Interviewer: The target is replication protein RepB from Bacillota, with this sequence: MEKKRTRNYATVVYPESAPADWIRLLQEQCVPALISPLHDKDLNTDGTPKKEHHHVMILFDGVKTSEQAQEVFSVIGGVGIEPIKCARAYARYLCHLDNPEKAQYDMENVISCSGADYQTMINLVTDKYNAIGEMIEFCLQNGVVSYAQLLLFAKENRNDWFRVLCDNGTVTMVQFLKSHYWEISKYGE

The starting design is a 63-residue minibinder: NKYAEALEIAEAMLEEHKQELKERFPNGDDDDDDDGMSRDELLESISTLEAEIEDLIFILANQ

Designer: Every structure and change in binding discussed here is a computational prediction, unconfirmed by measurement.

Interviewer: Is the variant with binder substitutions Glu5Asp, Asp32Lys, Glu44Leu and Glu52Ile predicted to be the better binder?

Designer: No, it is predicted to be far worse, so the start remains the working design. There, binder Glu5 rests against target Leu152, Glu44 against target Val171, and Glu52 against target Tyr147 and Val174. The variant has no reliable pose, and no single substitution can be blamed.

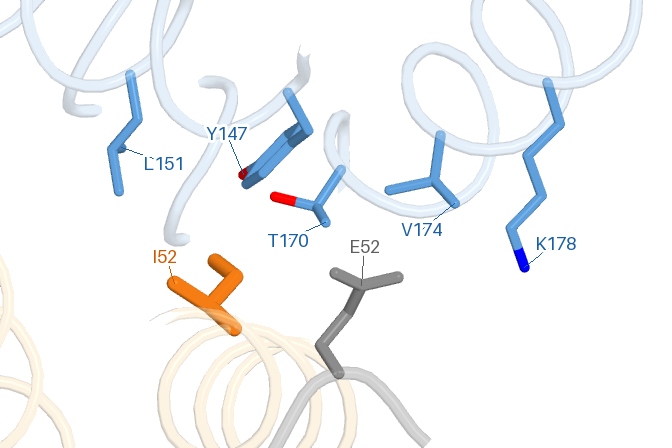
Glu52Ile near target Tyr147 and Val174, with the old side chain gray, the new one orange and target residues blue. Dashes in these pictures mark polar contacts in a single prediction; only those that persist from model to model count as bonds in the text.

Interviewer: What is the expected effect of Ile9Leu and Asp32Leu?

Designer: They are expected to diminish binding and are dropped. Ile9, in the binder's first helix, nestles against target Leu151, Lys155 and Phe162, while loop residue Asp32 only grazes target Glu2. Leucine branches differently and might fit less well, but the variant's placement is too uncertain to tell.

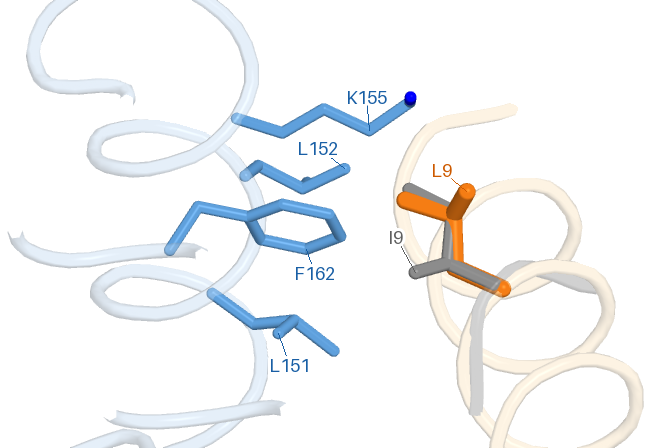
Ile9Leu, overlaid on the working design's pose, near target Leu151, Lys155 and Phe162.

Interviewer: Do Asp33Lys and Asp35Gln weaken or strengthen the grip?

Designer: They greatly weaken the predicted grip, so neither stays. In the binder's loop, Asp33 has no lasting contact, and Asp35 brushes target Arg5, Thr6, Ile84 and Lys85. No dependable pose emerges, though losing negative charge near these basic residues could be costly.

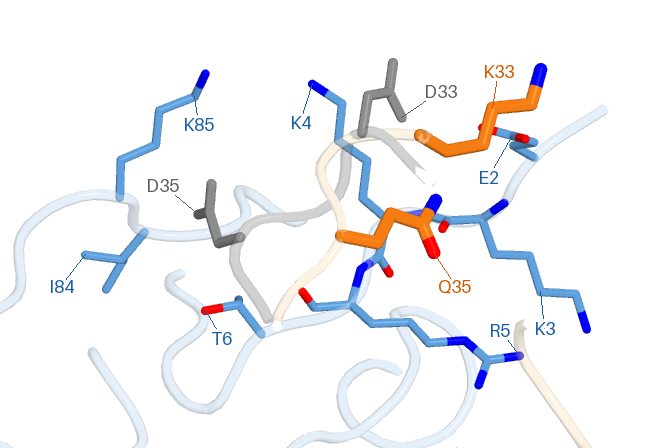
Asp35Gln and Asp33Lys, overlaid on the working design's pose, near target Lys4, Arg5 and Lys85.

Interviewer: Would Lys2Thr, Glu5Ala, Arg24Lys and Asp32Phe mature affinity?

Designer: No, predicted affinity erodes sharply, and the working design stands. Binder Lys2 and Glu5 lie against target Leu152, and binder Arg24 against target Arg5. Shorter side chains might leave that leucine less covered, but the variant cannot be placed with confidence.

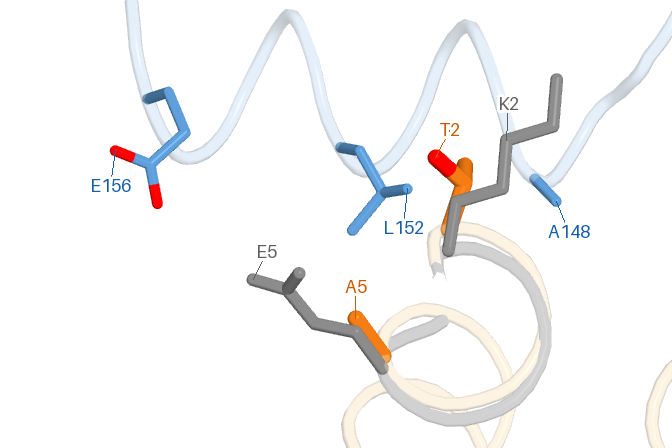
Lys2Thr and Glu5Ala, overlaid on the working design's pose, near target Ala148, Leu152 and Glu156.

Interviewer: Is the Arg24Tyr and Glu52Leu variant predicted to bind better?

Designer: No, far worse, and it is set aside. It removes the like-charge pairing of binder Arg24 with target Arg5 and offers target Tyr147 and Val174 a more hydrophobic partner than Glu52. Both sound helpful, so the old contacts don't explain the result, and no trustworthy new pose is available.

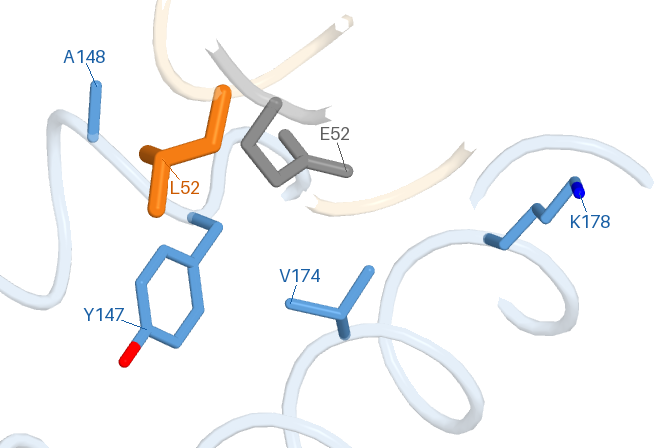
Glu52Leu near target Tyr147, Val174 and Lys178.

Interviewer: What should Met13Ile, Glu23Tyr, Arg24Gln and Leu56Met do to binding?

Designer: They are expected to diminish it, so none is kept. Binder Ile13 touches target Leu151 and Cys166 as methionine does, Gln24 hydrogen-bonds to target Arg7, and Met56 settles against target Ala148. Binder Tyr23 finds no steady partner, and Met37 loses target Asp167. With these apparent gains, the contacts don't readily explain the decline.

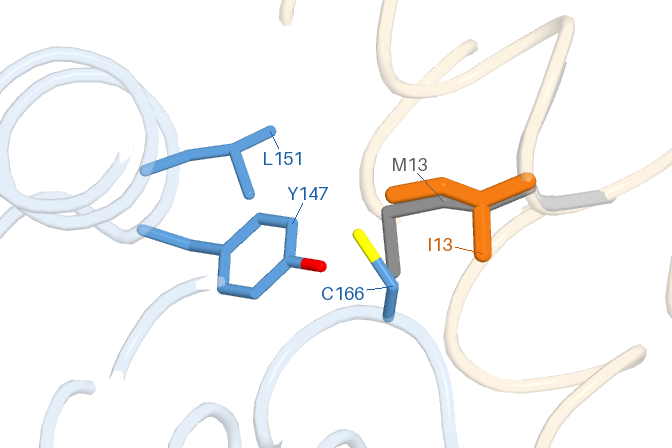
Met13Ile, with the old binder overlaid on the new pose, near target Tyr147, Leu151 and Cys166.

Interviewer: Do Ile9Trp, Glu20Val, Glu41Asn and Thr48His tighten or loosen the hold?

Designer: They loosen the modelled hold greatly and are discarded. In the working design, Glu41 hydrogen-bonds to target Asn168, and Thr48 sits against target Val171 and Val174. Bulky rings at binder positions 9 and 48 might crowd the interface, though without a credible pose that is conjecture.

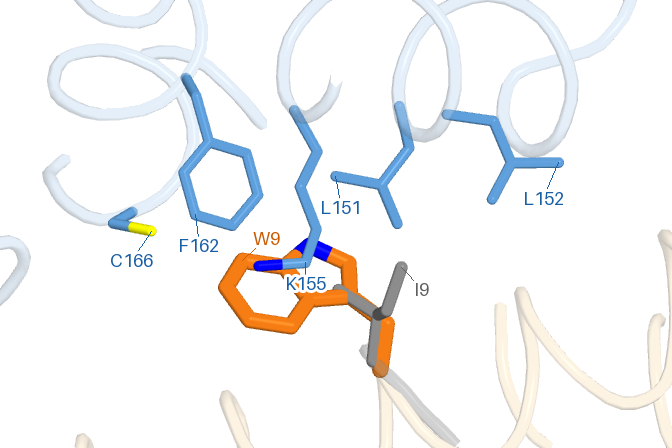
Ile9Trp, overlaid on the working design's pose, near target Leu151, Lys155 and Phe162.

Interviewer: Would Tyr3Glu with Glu16Asp count as affinity-maturing?

Designer: No, computed affinity falls steeply, so the working design is unchanged. Binder Tyr3 only skims target Ala148, and Glu16 has no stable partner, so contacts explain little. Aspartate favors helices less than glutamate and might unsettle the first helix, but the variant's pose is unresolved.

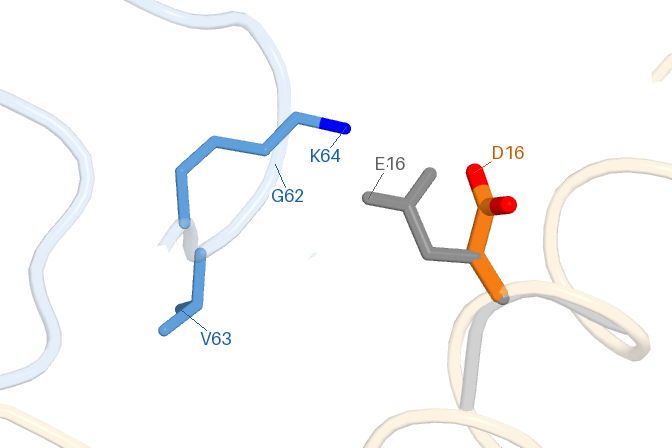
Glu16Asp, overlaid on the working design's pose, near target Gly62, Val63 and Lys64.

Interviewer: Is the Glu44Ala and Ser45Glu variant predicted to be the better binder?

Designer: Yes, it is predicted to be better and becomes the working design. In the binder's second helix, Ser45 hardly reaches the target, whereas Glu45 lies against target Asn168, Thr170 and Val171 and hydrogen-bonds to the backbone of the latter two. A carboxylate suits the exposed backbone amides near a helix's start, which may explain the gain.

Meanwhile, binder Ala44 largely lets go of target Val171, the pose shifts, and binder Glu5 gains a salt bridge to target Lys155. The two substitutions' contributions cannot be separated.

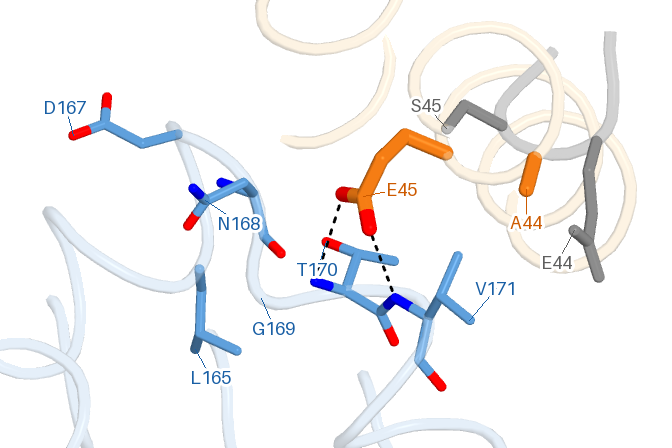
Ser45Glu and Glu44Ala near target Asn168, Thr170 and Val171.

Interviewer: What effect is expected from Glu5Lys, Pro26Leu, Asn27Gly and Asp34Ile?

Designer: Much weaker predicted binding, so they are left out. Lysine at binder position 5 would turn the salt bridge with target Lys155 into a repulsion, and the loop loses an acid near target Lys85. Either might matter, but no convincing pose shows it.

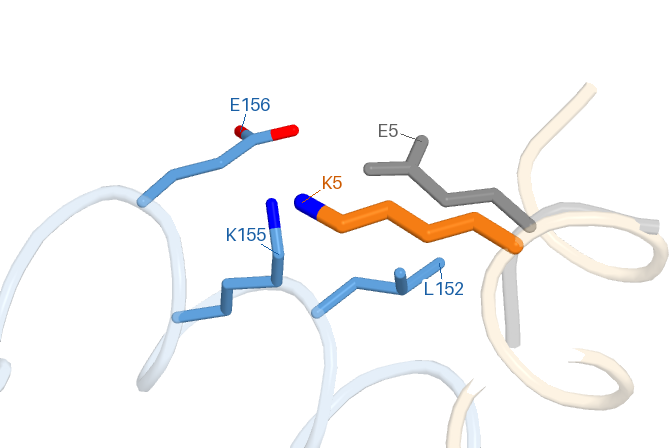
Glu5Lys, overlaid on the working design's pose, near target Leu152, Lys155 and Glu156.

Interviewer: Do Asn27Asp and Asp33Glu weaken or strengthen the grip?

Designer: Neither: the predicted grip is essentially unchanged, and the working design stays. Binder position 27 has no steady contact before or after, and the longer Glu33 only brushes target Lys3, Thr6 and Lys85, perhaps too lightly to matter.

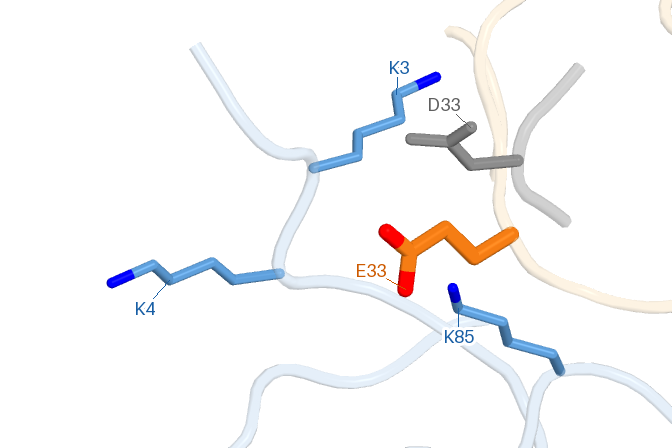
Asp33Glu near target Lys3, Lys4 and Lys85.

Interviewer: Would Ile9Val and Asp29Val mature affinity?

Designer: No, they erode predicted affinity severely and are rejected. Valine at binder position 9 offers less surface to target Leu151, Lys155 and Phe162. Binder Asp29 has no regular partner, but replacing it makes the loop less acidic. Both explanations are tentative because the new pose is unreliable.

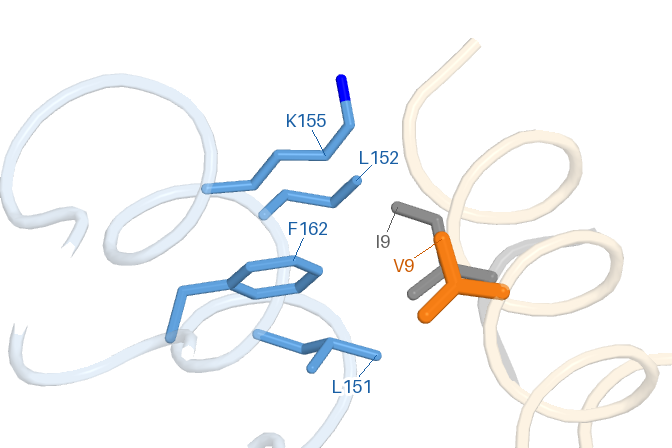
Ile9Val, overlaid on the working design's pose, near target Leu151, Lys155 and Phe162.

Interviewer: Is a variant with Lys2Gln, Asp34Gly, Glu52Arg and Leu56Ser predicted to bind better?

Designer: No, far worse, so it is not adopted. Binder Glu52 lies against target Tyr147 and Val174, and arginine there might be repelled by nearby target Lys178. The other substitutions alter positions beside target Leu152, Lys85 and Ala148, and with no settled pose the cause stays open.

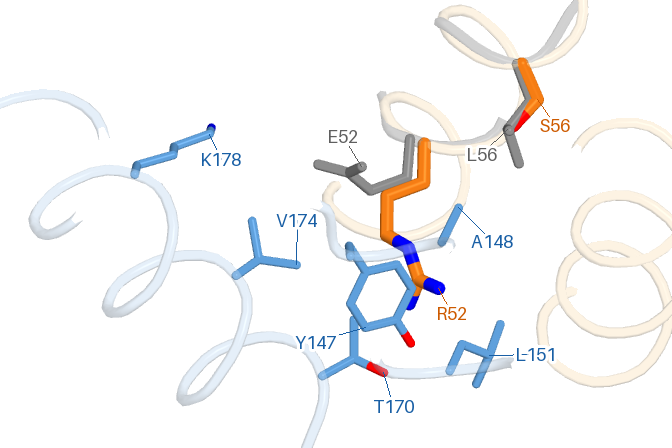
Glu52Arg and Leu56Ser, overlaid on the working design's pose, near target Tyr147, Ala148, Val174 and Lys178.

Interviewer: What is the expected effect of Glu16Arg, Asp33Glu, Asp34Glu and Gly36Arg?

Designer: They are expected to enhance binding, and all enter the working design. These positions previously make little or no contact. Now binder Arg16 forms a salt bridge with target Asp167 and hydrogen-bonds to the backbone of target Cys166. Binder Glu33 pairs with target Arg7 and hydrogen-bonds to target Asn8, while binder Glu34 bonds backbone to backbone with target Lys85.

Binder Asp32 and Asp35 also engage, although Arg36 meets target Arg7 despite their like charges. The loop seems to become an additional binding surface. Asp33Glu also appears in the earlier neutral pair, so any benefit from it probably depends on its companions.

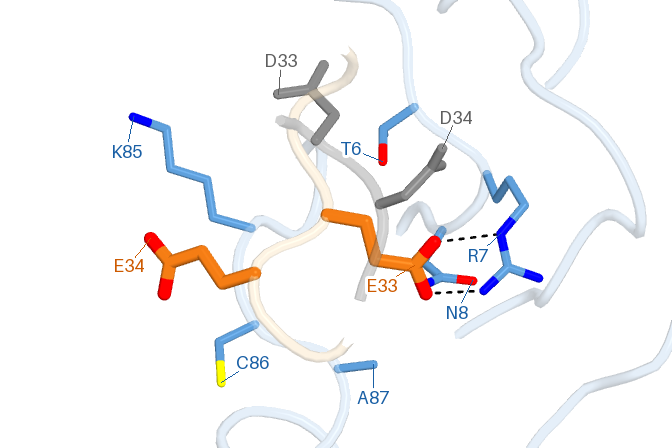
Asp33Glu and Asp34Glu, with the old binder overlaid on the new pose, near target Arg7, Asn8 and Lys85.

Interviewer: Do Lys2Met and Asn27Asp loosen or tighten the grip?

Designer: They tighten the predicted grip, and both are carried forward. Binder Met2 keeps lysine's contact with target Leu152, offering it a nonpolar partner, and adds target Gln149. Binder Asp27 forms a salt bridge with target Arg5, and Glu23 engages target Arg7 and Val63, though some contacts lapse, including binder Arg16's salt bridge. Asp27 finds no partner in its earlier variant, so the altered loop may be what brings it within reach.

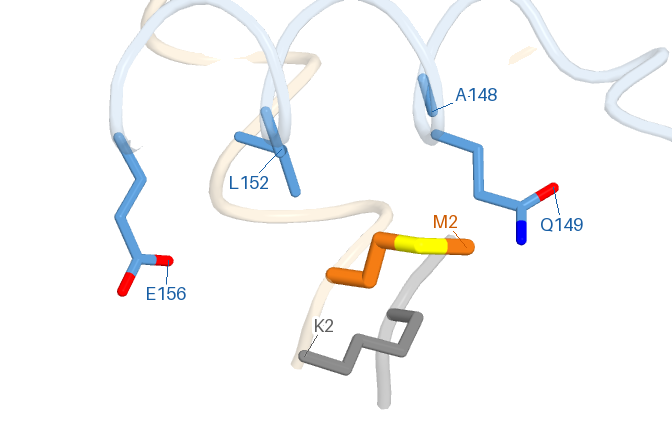
Lys2Met near target Gln149 and Leu152.

Interviewer: Would Ile9Leu with Pro26Lys be affinity-maturing?

Designer: No, modelled affinity erodes greatly, and neither is kept. Binder Leu9 still meets target Leu151, Lys155 and Phe162, but Lys26 loses proline's contact with target Val63. Binder Glu23 lets go of target Arg7 and Val63, and binder Tyr3 leaves target Ala148. Proline's rigidity may organize the loop, although Ile9Leu also appears in an earlier losing variant and could contribute.

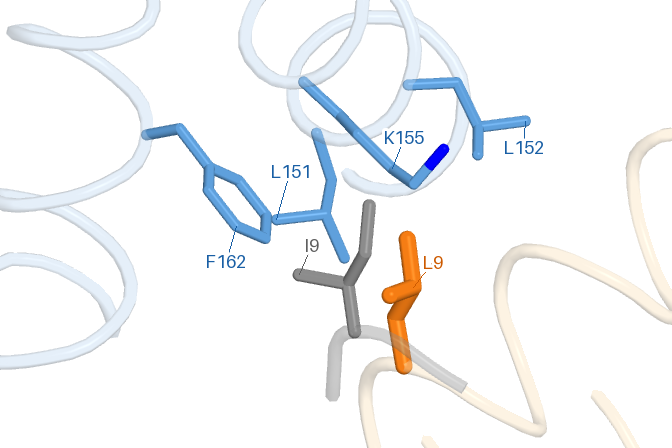
Ile9Leu near target Leu151, Lys155 and Phe162.

Interviewer: Which design comes out best overall?

Designer: The one carrying Lys2Met, Glu16Arg, Asn27Asp, Asp33Glu, Asp34Glu, Gly36Arg, Glu44Ala and Ser45Glu. It is predicted to bind far better than the start, with a confidently modelled interface. Its sequence is: NMYAEALEIAEAMLERHKQELKERFPDGDDDDEEDRMSRDELLAEISTLEAEIEDLIFILANQ

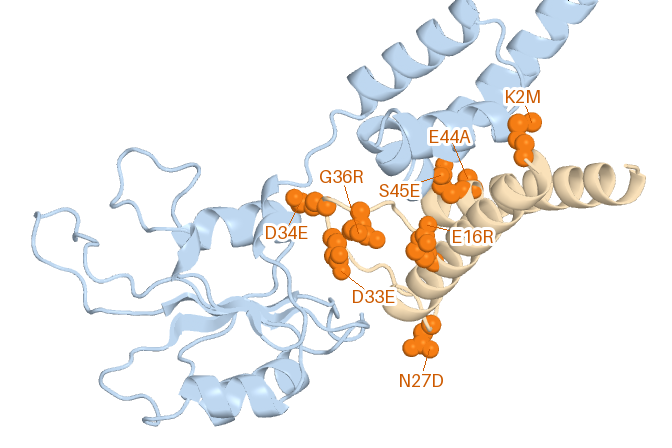
The final complex, with the target pale blue, the binder pale orange and side chains that differ from the start as orange spheres.

Interviewer: What does this target want from a binder?

Designer: On the first helix, the predictions favor largely nonpolar contacts: binder Met2, Tyr3, Ala6, Ile9 and Met13 cover the target patch around Ala148, Leu152, Phe162 and Cys166, while binder His17 hydrogen-bonds to that cysteine's backbone. On the second, they favor glutamate at 45 reaching the backbone of target Thr170 and Val171, with a compact Thr48 and a long Glu52 against target Val174.

Between the helices, they favor an acidic loop facing basic target residues. Binder Asp27 pairs with target Arg5, Asp32 with target Lys85, and Glu33, along with helical Glu23, with target Arg7.

They disfavor variants that strip acids from that loop or replace binder Glu5, Ile9, Arg24, Pro26 or Glu52. Those substitutions always come with others, so each position is one to treat cautiously, with its individual importance unproven.